# Fitting a nanobody to a DUF2693 domain-containing protein

A methionine on one helix of the target, a DUF2693 domain-containing protein, forms a small hydrophobic patch with a neighbouring isoleucine and leucine. Lysines and acidic side chains surround it, and the site continues through a loop onto a second helix.

Target sequence: MKKKKKPASFHEALKKKWEIRIMLEKDYTEDAVLWMADRIESLIDYMQYGYALIAYYKQDGTFQFVKATLLPYEGYFHQEYDIQRIEGHIVYWDVELQAWRSFQLENFLEWRPIN

Starting nanobody: QVQLQESGGGLVQPGGSLRLSCAASGFTSGAVLESWVRQAPGEGREWVSAIMYRSGRTYYADSVKGRFTIARDNVKNTLYLLMDSLKSDDTAVYYCARKERRPGTPRSIYIWGQGTQVTVSS

Folding the sequences together gives this model.
């Protein structure tokens, strides 16, 4: 007898932490919150090997539209990126500003790949 | 108009169990999230557990996961928190809260109960 265990529970527990944070901080519907958590997961995965265009609001309400990546992360911080450490902020390398920035995950709107 | 009333608190020894209840009176069609929040003396409020009203999806703070269980009885319109393996750190006033969306407005409101005291002491 053999059993193959999928790692879905790893991401599910983390996404539940994001979902409840969004629910407590914002006035989204249940379905929107679940969708946001899935989109954020895919954004983080993608930025580790590519470039993304991200739309979000800053805490002061300012709309942001940025070209972002995590590609230089290991070179700057001398460690692998660890998605499990995301508790509330998503960090990214802002390609145009050439600087590390972050936003609160509940302020996320959408992303798409570029390149 | 919805009102929330907690009950079931009390004094219990470490390792003991309690069941908290939160009875909702009044009619609502806008509930989104129901939760338990606790406040220890001299501290801020700490979110403990939540349940999504429509799907029943449940959430727990790391400090209580595996020991506490949230559940909802739709017939009685009552939210429960089953607390097992209680520790002195669990001593607090426990509040239930309901997040609702009102018709005709995008904003949610929170409705809070008055709280029930839980004391874990030997």
């Amino acid at each position: 007898m053999k059993k193959k265990k999928k790692p879905a529970s790893f991401h599910e527990a983390l996404k539940k932490k994001w979902e409840i944070r969004i629910m407590l901080e914002k006035d989204y519907t249940e379905d929107a919150v679940l969708w946001m958590a899935d989109r954020i997961e895919s954004l983080i995965d993608y930025m580790q090997y590519g470039y993304a265009l991200i739309a979000y609001y800053k805490q002061d309400g300012t709309f942001q539209f940025v070209k972002a990546t995590l590609l230089p992360y290991e070179g700057y911080f001398h460690q692998e990126y660890d998605i499990q450490r995301i508790e509330g902020h998503i960090v990214y390398w802002d390609v145009e500003l050439q600087a590390w920035r972050s936003f609160q995950l509940e302020n996320f709107l959408e992303w798409r790949p570029i390149n | 108009q919805v009102q929330l009333q907690e009950s079931g608190g009390g004094l219990v020894q470490p390792g003991g169990s309690l069941r908290l209840s939160c009875a909702a009176s009044g009619f609502t069609s806008g509930a989104v999230l129901e939760s338990w929040v606790r406040q220890a003396p001299g501290e801020g409020r700490e979110w403990v557990s939540a349940i999504m009203y429509r799907s029943g999806r449940t959430y727990y703070a790391d400090s209580v996961k595996g020991r506490f269980t949230i559940a909802r009885d739709n017939v009685k319109n009552t939210l429960y928190l089953l607390m097992d393996s209680l520790k002195s750190d669990d001593t607090a006033v426990y509040y239930c809260a309901r997040k609702e969306r009102r018709p005709g407005t995008p904003r949610s409101i929170y409705i809070w109960g008055q709280g029930t005291q839980v004391t874990v002491s030997s």

Every structure and outcome here is a computational prediction, and no binding has been measured. Residues are numbered sequentially along each chain, without an antibody numbering scheme.

At the start, binder Leu33 and Trp47 cover the patch of target Ile20, Met23 and Leu24. The nanobody's CDR2 loop meets charged residues on both helices, while CDR3 reaches the target loop around Asp27. Each round makes substitutions in the current lead, the best nanobody so far.

## Round 1: Leu33 to Gly, Tyr59 to Val, Tyr110 to Glu

What happens when Leu33 becomes Gly, Tyr59 becomes Val and Tyr110 becomes Glu? Predicted binding is much weaker, and the starting design stays. Leu33 in CDR1 rests on target Ile20 and Met23, while Tyr59 in CDR2 lies against target Lys16, Glu19 and Ile20 and hydrogen-bonds to Glu19. Tyr110 in CDR3 only grazes the patch. The variant has no reliable pose, plausibly because so much packing surface is removed.

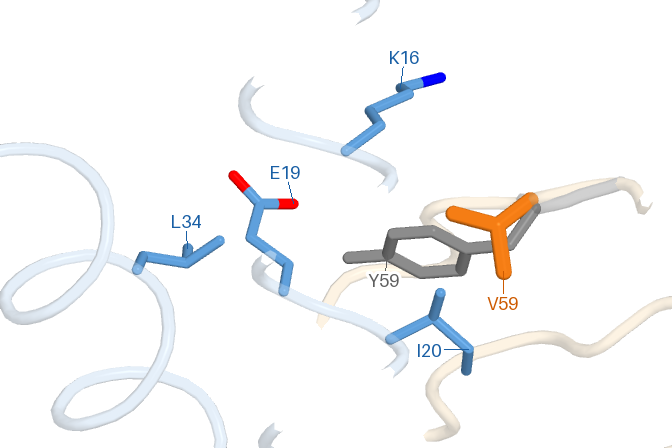
Tyr59 to Val, laid onto the earlier design's pose, with the old side chain gray, the new one orange and target Lys16, Glu19, Ile20 and Leu34 blue. Throughout, dashed lines are the polar contacts of just the one model drawn; the text follows the consensus of the predictions, so the two can differ.

## Round 2: Leu33 to Thr, Arg107 to Pro

How does Leu33 to Thr fare alongside Arg107 to Pro? The pair is predicted to impair binding severely and is dropped. Threonine offers target Ile20 and Met23 a shorter, more polar partner. Arg107 hardly meets target Asp27, but proline could reshape CDR3, so either substitution might explain why the variant cannot be placed with confidence.

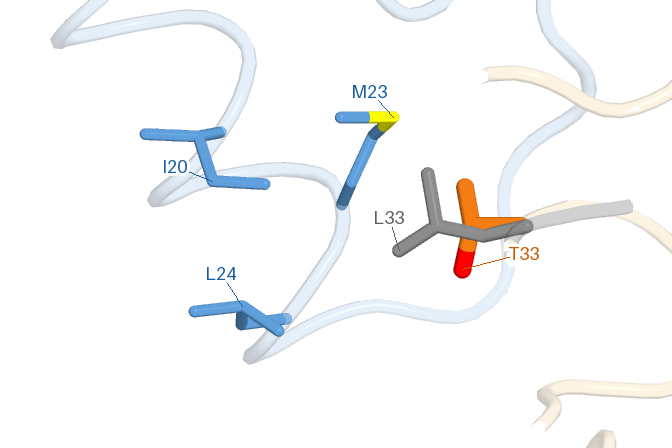
Leu33 to Thr beside target Ile20, Met23 and Leu24.

## Round 3: Leu33 to Val, Arg54 to Tyr

What about Leu33 to Val with Arg54 to Tyr? This variant is predicted to bind far worse and is set aside. Valine is hydrophobic but shorter than leucine, and tyrosine cannot replace the salt bridge from Arg54 in CDR2 to target Asp31. All three variants with a smaller residue at 33 lack a dependable pose, suggesting that leucine's reach matters, although none tests it alone.

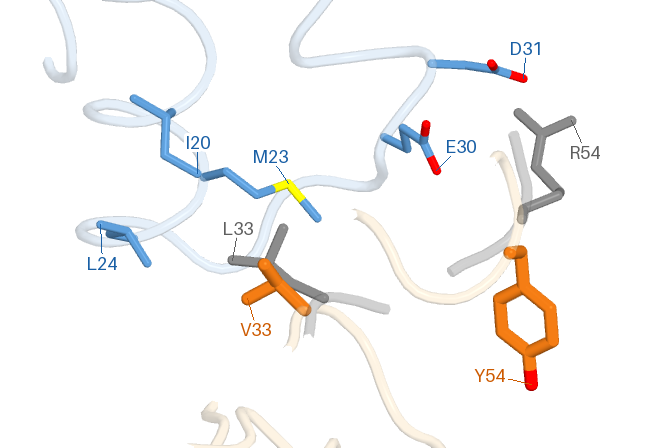
Leu33 to Val and Arg54 to Tyr with target Ile20, Met23, Leu24, Glu30 and Asp31.

## Round 4: Ser55 to Tyr

What does Ser55 to Tyr do in CDR2? Predicted binding is improved, and this becomes the current lead. Serine offers only a hydrogen bond to target Glu30. Tyrosine makes a backbone hydrogen bond there, lies across target Glu30, Asp31 and Leu34, and hydrogen-bonds to Asp31. Binder Met52 also gains contact with Leu34. A broad ring with a polar tip seems to suit this partly acidic, partly hydrophobic helix.

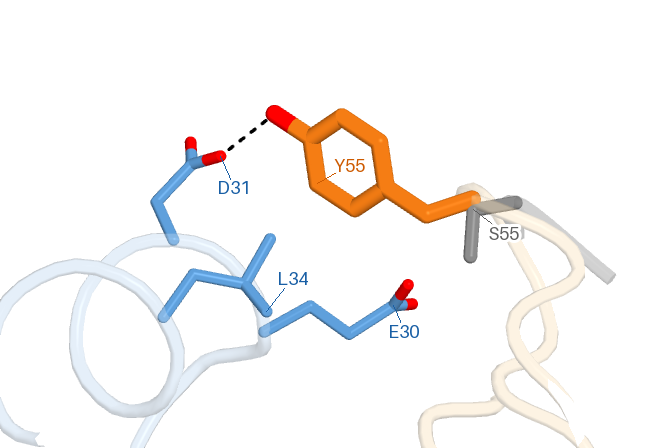
Ser55 to Tyr against target Glu30, Asp31 and Leu34.

## Round 5: Gly30 to Asn, Tyr55 to Ser, Ser108 to Ala

Where do Gly30 to Asn, Tyr55 to Ser and Ser108 to Ala take the design? The modelled interaction gets weaker, so the current lead stands. Ser55 keeps just a hydrogen bond to target Glu30, and Ala108 in CDR3 touches target Asp27 without serine's hydrogen bond. Binder position 30 has no lasting contact either way. Given round 4, the missing ring is the likeliest cause.

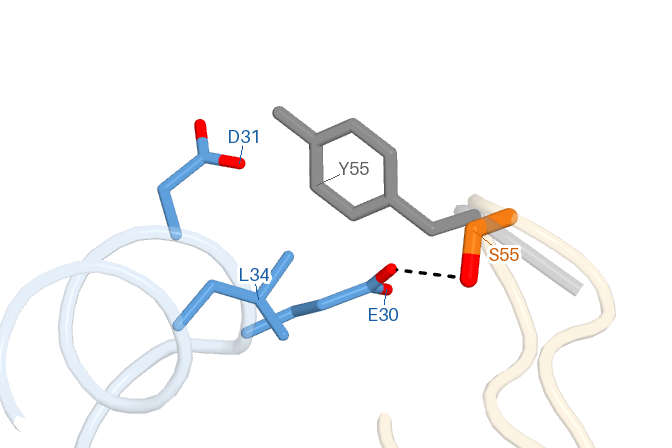
Tyr55 to Ser near target Glu30, Asp31 and Leu34.

## Round 6: Ser108 to Ala, Tyr110 to Trp

What if Ser108 to Ala is paired with Tyr110 to Trp? Predicted binding is stronger, and both join the current lead. Where tyrosine only skims target Leu24, the larger tryptophan settles against it. Ala108 stays on target Asp27, now with a backbone hydrogen bond. Fuller cover of the hydrophobic patch is a plausible reason, though the two substitutions share the credit.

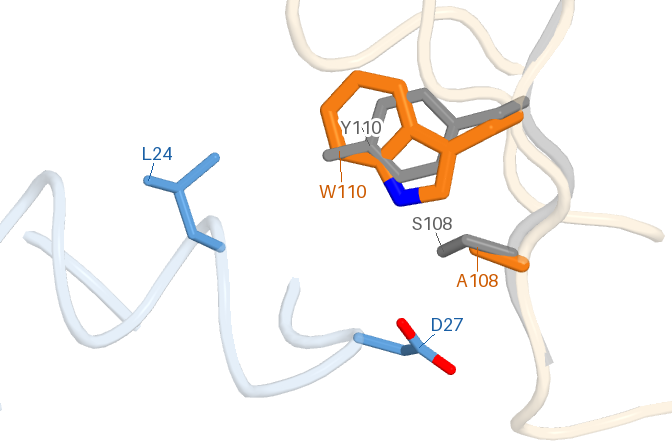
Ser108 to Ala and Tyr110 to Trp with target Leu24 and Asp27.

## Round 7: Arg57 to Ile

How does the design respond to Arg57 to Ile? Predicted binding is greatly reduced, and arginine stays. This CDR2 residue forms a salt bridge with target Glu19 and leans on target Lys16 and Leu34. With isoleucine, no trustworthy pose emerges, probably because the short, branched side chain supplies neither the charge nor the reach.

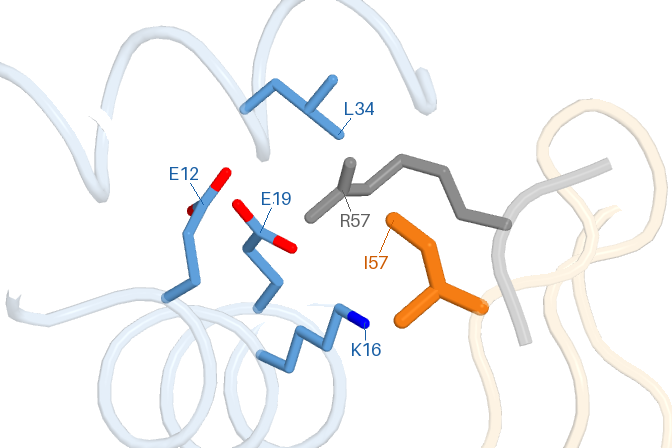
Arg57 to Ile among target Glu12, Lys16, Glu19 and Leu34.

## Round 8: Val32 to Leu, Glu34 to Met

What comes of Val32 to Leu and Glu34 to Met in CDR1? Predicted binding is essentially unchanged, and the current lead remains. Valine brushes target Glu30, and leucine extends this to target Met23, Asp27, Tyr28 and Thr29, but every touch is light. Binder position 34 has no steady partner before or after, and binder Arg101 loses its contact with Thr29. Glancing contacts appear to add little.

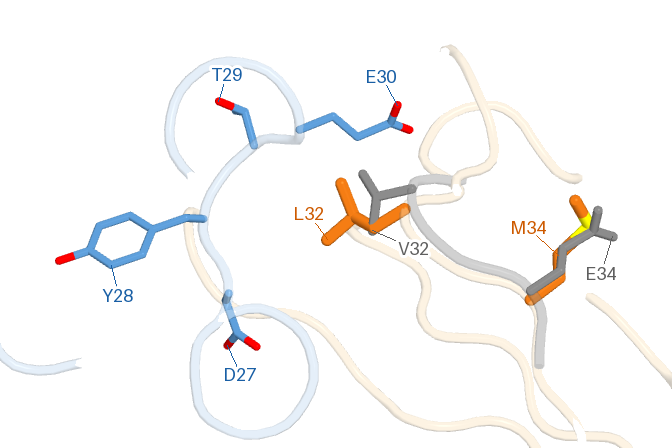
Val32 to Leu and Glu34 to Met with target Asp27, Tyr28, Thr29 and Glu30.

## Round 9: Tyr55 to Asn, Tyr59 to Arg, Trp110 to Tyr

What follows from Tyr55 to Asn, Tyr59 to Arg and Trp110 to Tyr? The modelled interaction gets much weaker, and none is kept. The original rings cover target Glu30 and Leu34 (Tyr55), Ile20 and Met23 (Tyr59), and Leu24 (Trp110). Arginine would also bring positive charge near target Lys16. With three changes and an uncertain pose, the loss cannot be apportioned.

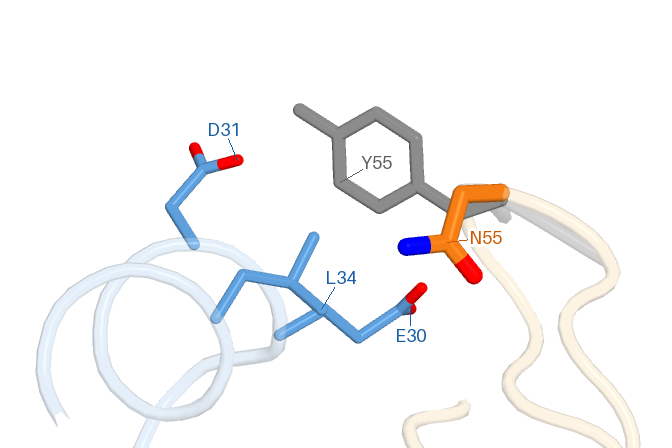
Tyr55 to Asn, laid onto the earlier design's pose, with target Glu30, Asp31 and Leu34.

## Round 10: Tyr59 to Phe, Arg107 to Met

How do Tyr59 to Phe and Arg107 to Met play out? The variant is predicted to bind much worse and is discarded. Phenylalanine keeps the ring but lacks the hydroxyl that can hydrogen-bond to target Glu19. Since Arg107 merely brushes target Asp27, that hydroxyl is a reasonable suspect. Losing positive charge near an acidic residue could also matter, and the pose is too uncertain to decide.

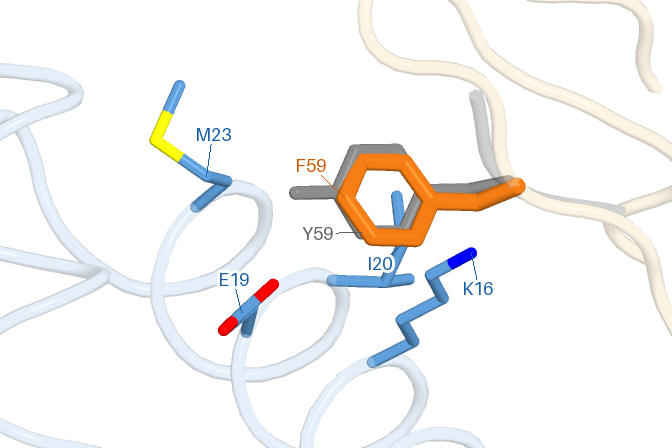
Tyr59 to Phe beside target Lys16, Glu19, Ile20 and Met23.

## Round 11: Val32 to Asn, Arg57 to Asp

What is the effect of Val32 to Asn with Arg57 to Asp? Predicted binding falls sharply, leaving the current lead in place. No reliable pose is found, but aspartate would put negative charge where arginine pairs with target Glu19. That seems a likelier cause than altering Val32, which scarcely reaches the target.

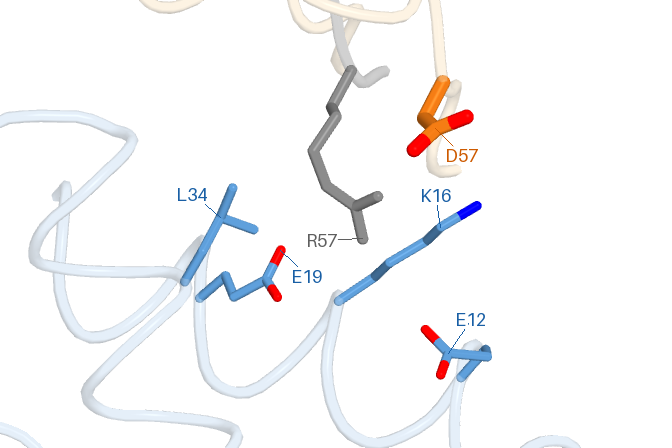
Arg57 to Asp with target Glu12, Lys16, Glu19 and Leu34.

## Round 12: Val32 to Leu, Glu34 to Met, Met52 to Ser

What if Val32 to Leu and Glu34 to Met return with Met52 to Ser? This design is predicted to bind better, and all three enter the current lead. Met52 in CDR2 lies against target Met23, Glu30, Val33 and Leu34, whereas serine concentrates on Glu30 and hydrogen-bonds to it. The other two substitutions are neutral together in round 8, which points to Ser52, at least in their company. A small hydrogen-bond donor may suit this glutamate better than hydrophobic bulk.

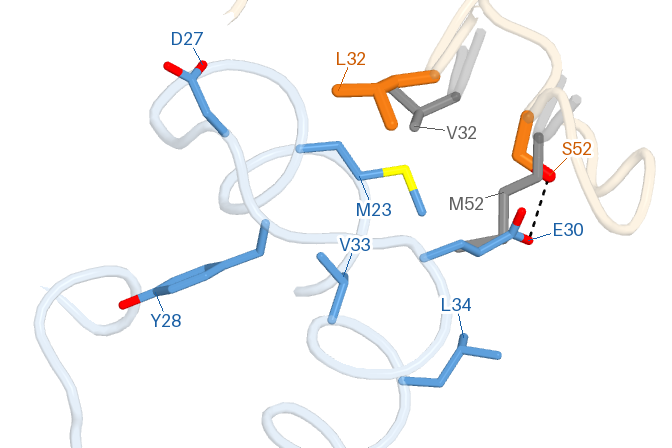
Met52 to Ser and Val32 to Leu with target Met23, Asp27, Tyr28, Glu30, Val33 and Leu34.

## Round 13: Lys99 to Asn

What does Lys99 to Asn do in CDR3? It is predicted to impair binding greatly, so lysine is retained. Lysine hydrogen-bonds to the backbone of target Met23 and Lys26 and forms a salt bridge with target Asp27. Asparagine only grazes Met23, and binder Ala108 loses its packing against Asp27. The position appears to need a long side chain with a positive tip.

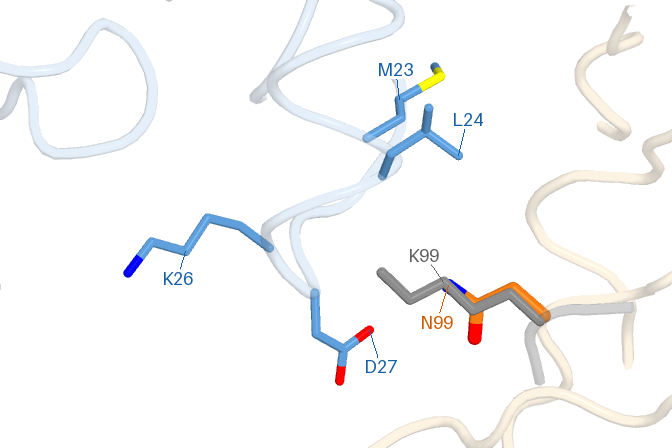
Lys99 to Asn near target Met23, Leu24, Lys26 and Asp27.

## Round 14: Arg54 to Leu, Tyr55 to Glu, Arg57 to Lys

How does CDR2 take Arg54 to Leu, Tyr55 to Glu and Arg57 to Lys? Predicted binding is far weaker, and the set is dropped. Leucine cannot form the salt bridge to target Asp31, and glutamate would face the like charges of target Glu30 and Asp31. Lysine preserves the charge that pairs with target Glu19, but its own effect is unknown in this variant, which has no convincing pose.

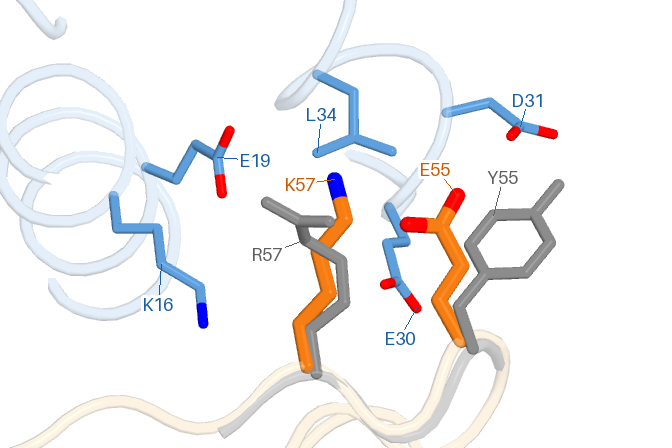
Arg57 to Lys and Tyr55 to Glu, laid onto the earlier design's pose, with target Lys16, Glu19, Glu30, Asp31 and Leu34.

## Round 15: Ser52 to Met, Tyr53 to Trp, Tyr55 to Ser

What results from Ser52 to Met, Tyr53 to Trp and Tyr55 to Ser? Predicted binding is reduced, and the current lead holds. Met52 regains target Met23 but forfeits the hydrogen bond to target Glu30, and Trp53 loses tyrosine's faint touch there. Ser55 bonds to Glu30 but leaves target Asp31 and Leu34. A new salt bridge from binder Arg57 to target Glu12 apparently does not compensate.

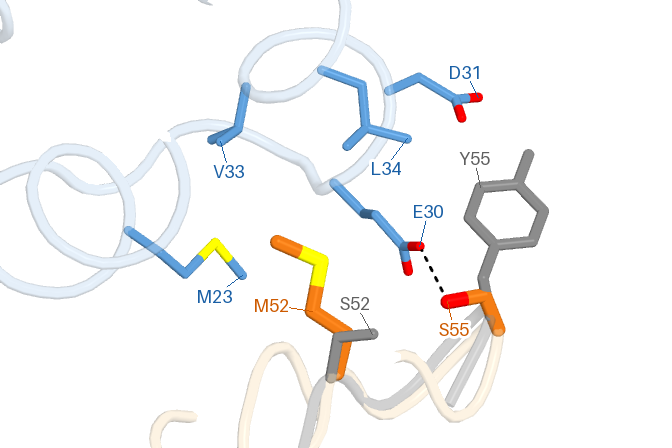
Tyr55 to Ser and Ser52 to Met with target Met23, Glu30, Asp31, Val33 and Leu34.

## Round 16: Tyr55 to Asn

What does Tyr55 to Asn do alone? The modelled interaction gets far weaker, and tyrosine stays. Asparagine still touches and hydrogen-bonds to target Glu30 but misses target Asp31 and Leu34, supporting the idea that the ring's span matters. The contacts do not explain why the drop exceeds those of the serine variants.

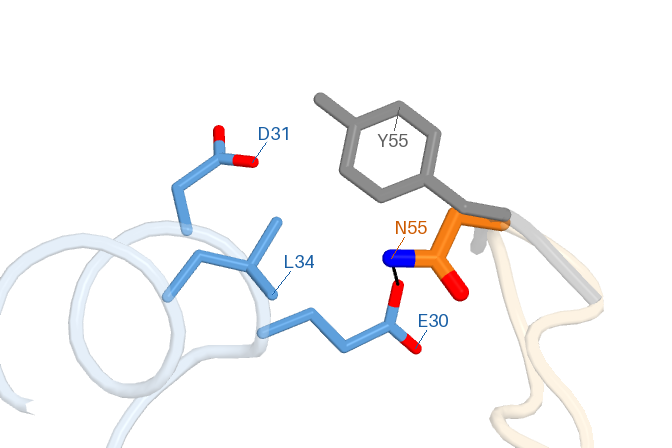
Tyr55 to Asn beside target Glu30, Asp31 and Leu34.

## Round 17: Lys99 to Asp, Trp110 to Phe

How do Lys99 to Asp and Trp110 to Phe fare together? The variant is predicted to bind far worse, and neither is adopted. Aspartate would likely repel target Asp27 and cannot donate lysine's hydrogen bonds to the target backbone, while phenylalanine offers target Leu24 a smaller ring. The pose is unresolved, but round 13 suggests that losing lysine could be enough.

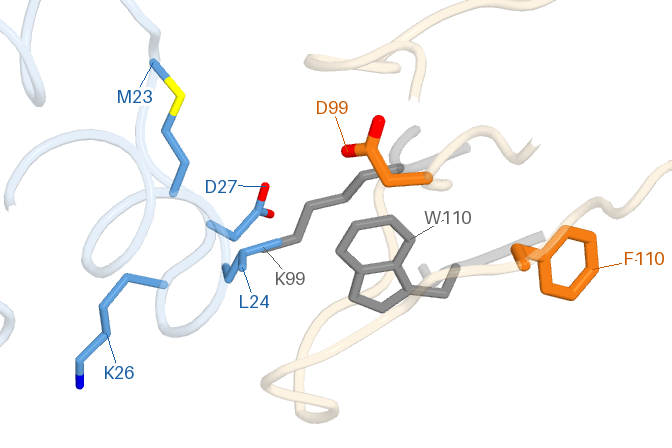
Lys99 to Asp and Trp110 to Phe with target Met23, Leu24, Lys26 and Asp27.

## What this target wants from a binder

The best design comes from round 12 and carries Val32 to Leu, Glu34 to Met, Met52 to Ser, Ser55 to Tyr, Ser108 to Ala and Tyr110 to Trp. It is predicted to bind far better than the start, with moderate confidence in the modelled interface.

Final nanobody: QVQLQESGGGLVQPGGSLRLSCAASGFTSGALLMSWVRQAPGEGREWVSAISYRYGRTYYADSVKGRFTIARDNVKNTLYLLMDSLKSDDTAVYYCARKERRPGTPRAIWIWGQGTQVTVSS

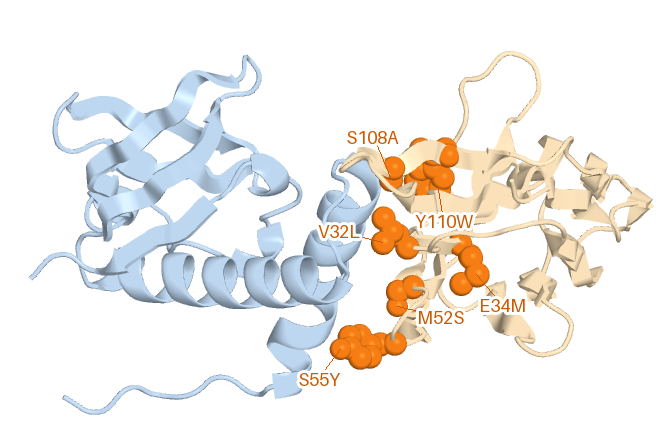
The whole final complex, with the target pale blue, the binder pale orange and side chains that differ from the start as orange spheres.

The predictions most clearly favor three binder residues, each tested alone: Tyr55 spanning target Glu30, Asp31 and Leu34, the long, positive Arg57 pairing with target Glu19, and Lys99 reaching target Asp27 and the nearby backbone. They also favor a small hydrogen-bond donor at binder position 52, facing Glu30.

On less direct evidence, they favor hydrophobic cover of target Ile20, Met23 and Leu24 by binder Leu33 and Trp110, alongside the untested framework Trp47. The same caution applies to binder Tyr59, with its hydroxyl toward target Glu19, and binder Arg54 opposite target Asp31. They disfavor shrinking the side chains over the hydrophobic patch, removing the ring at 55, and putting neutral or acidic residues where the binder's positive charges meet the target's carboxylates.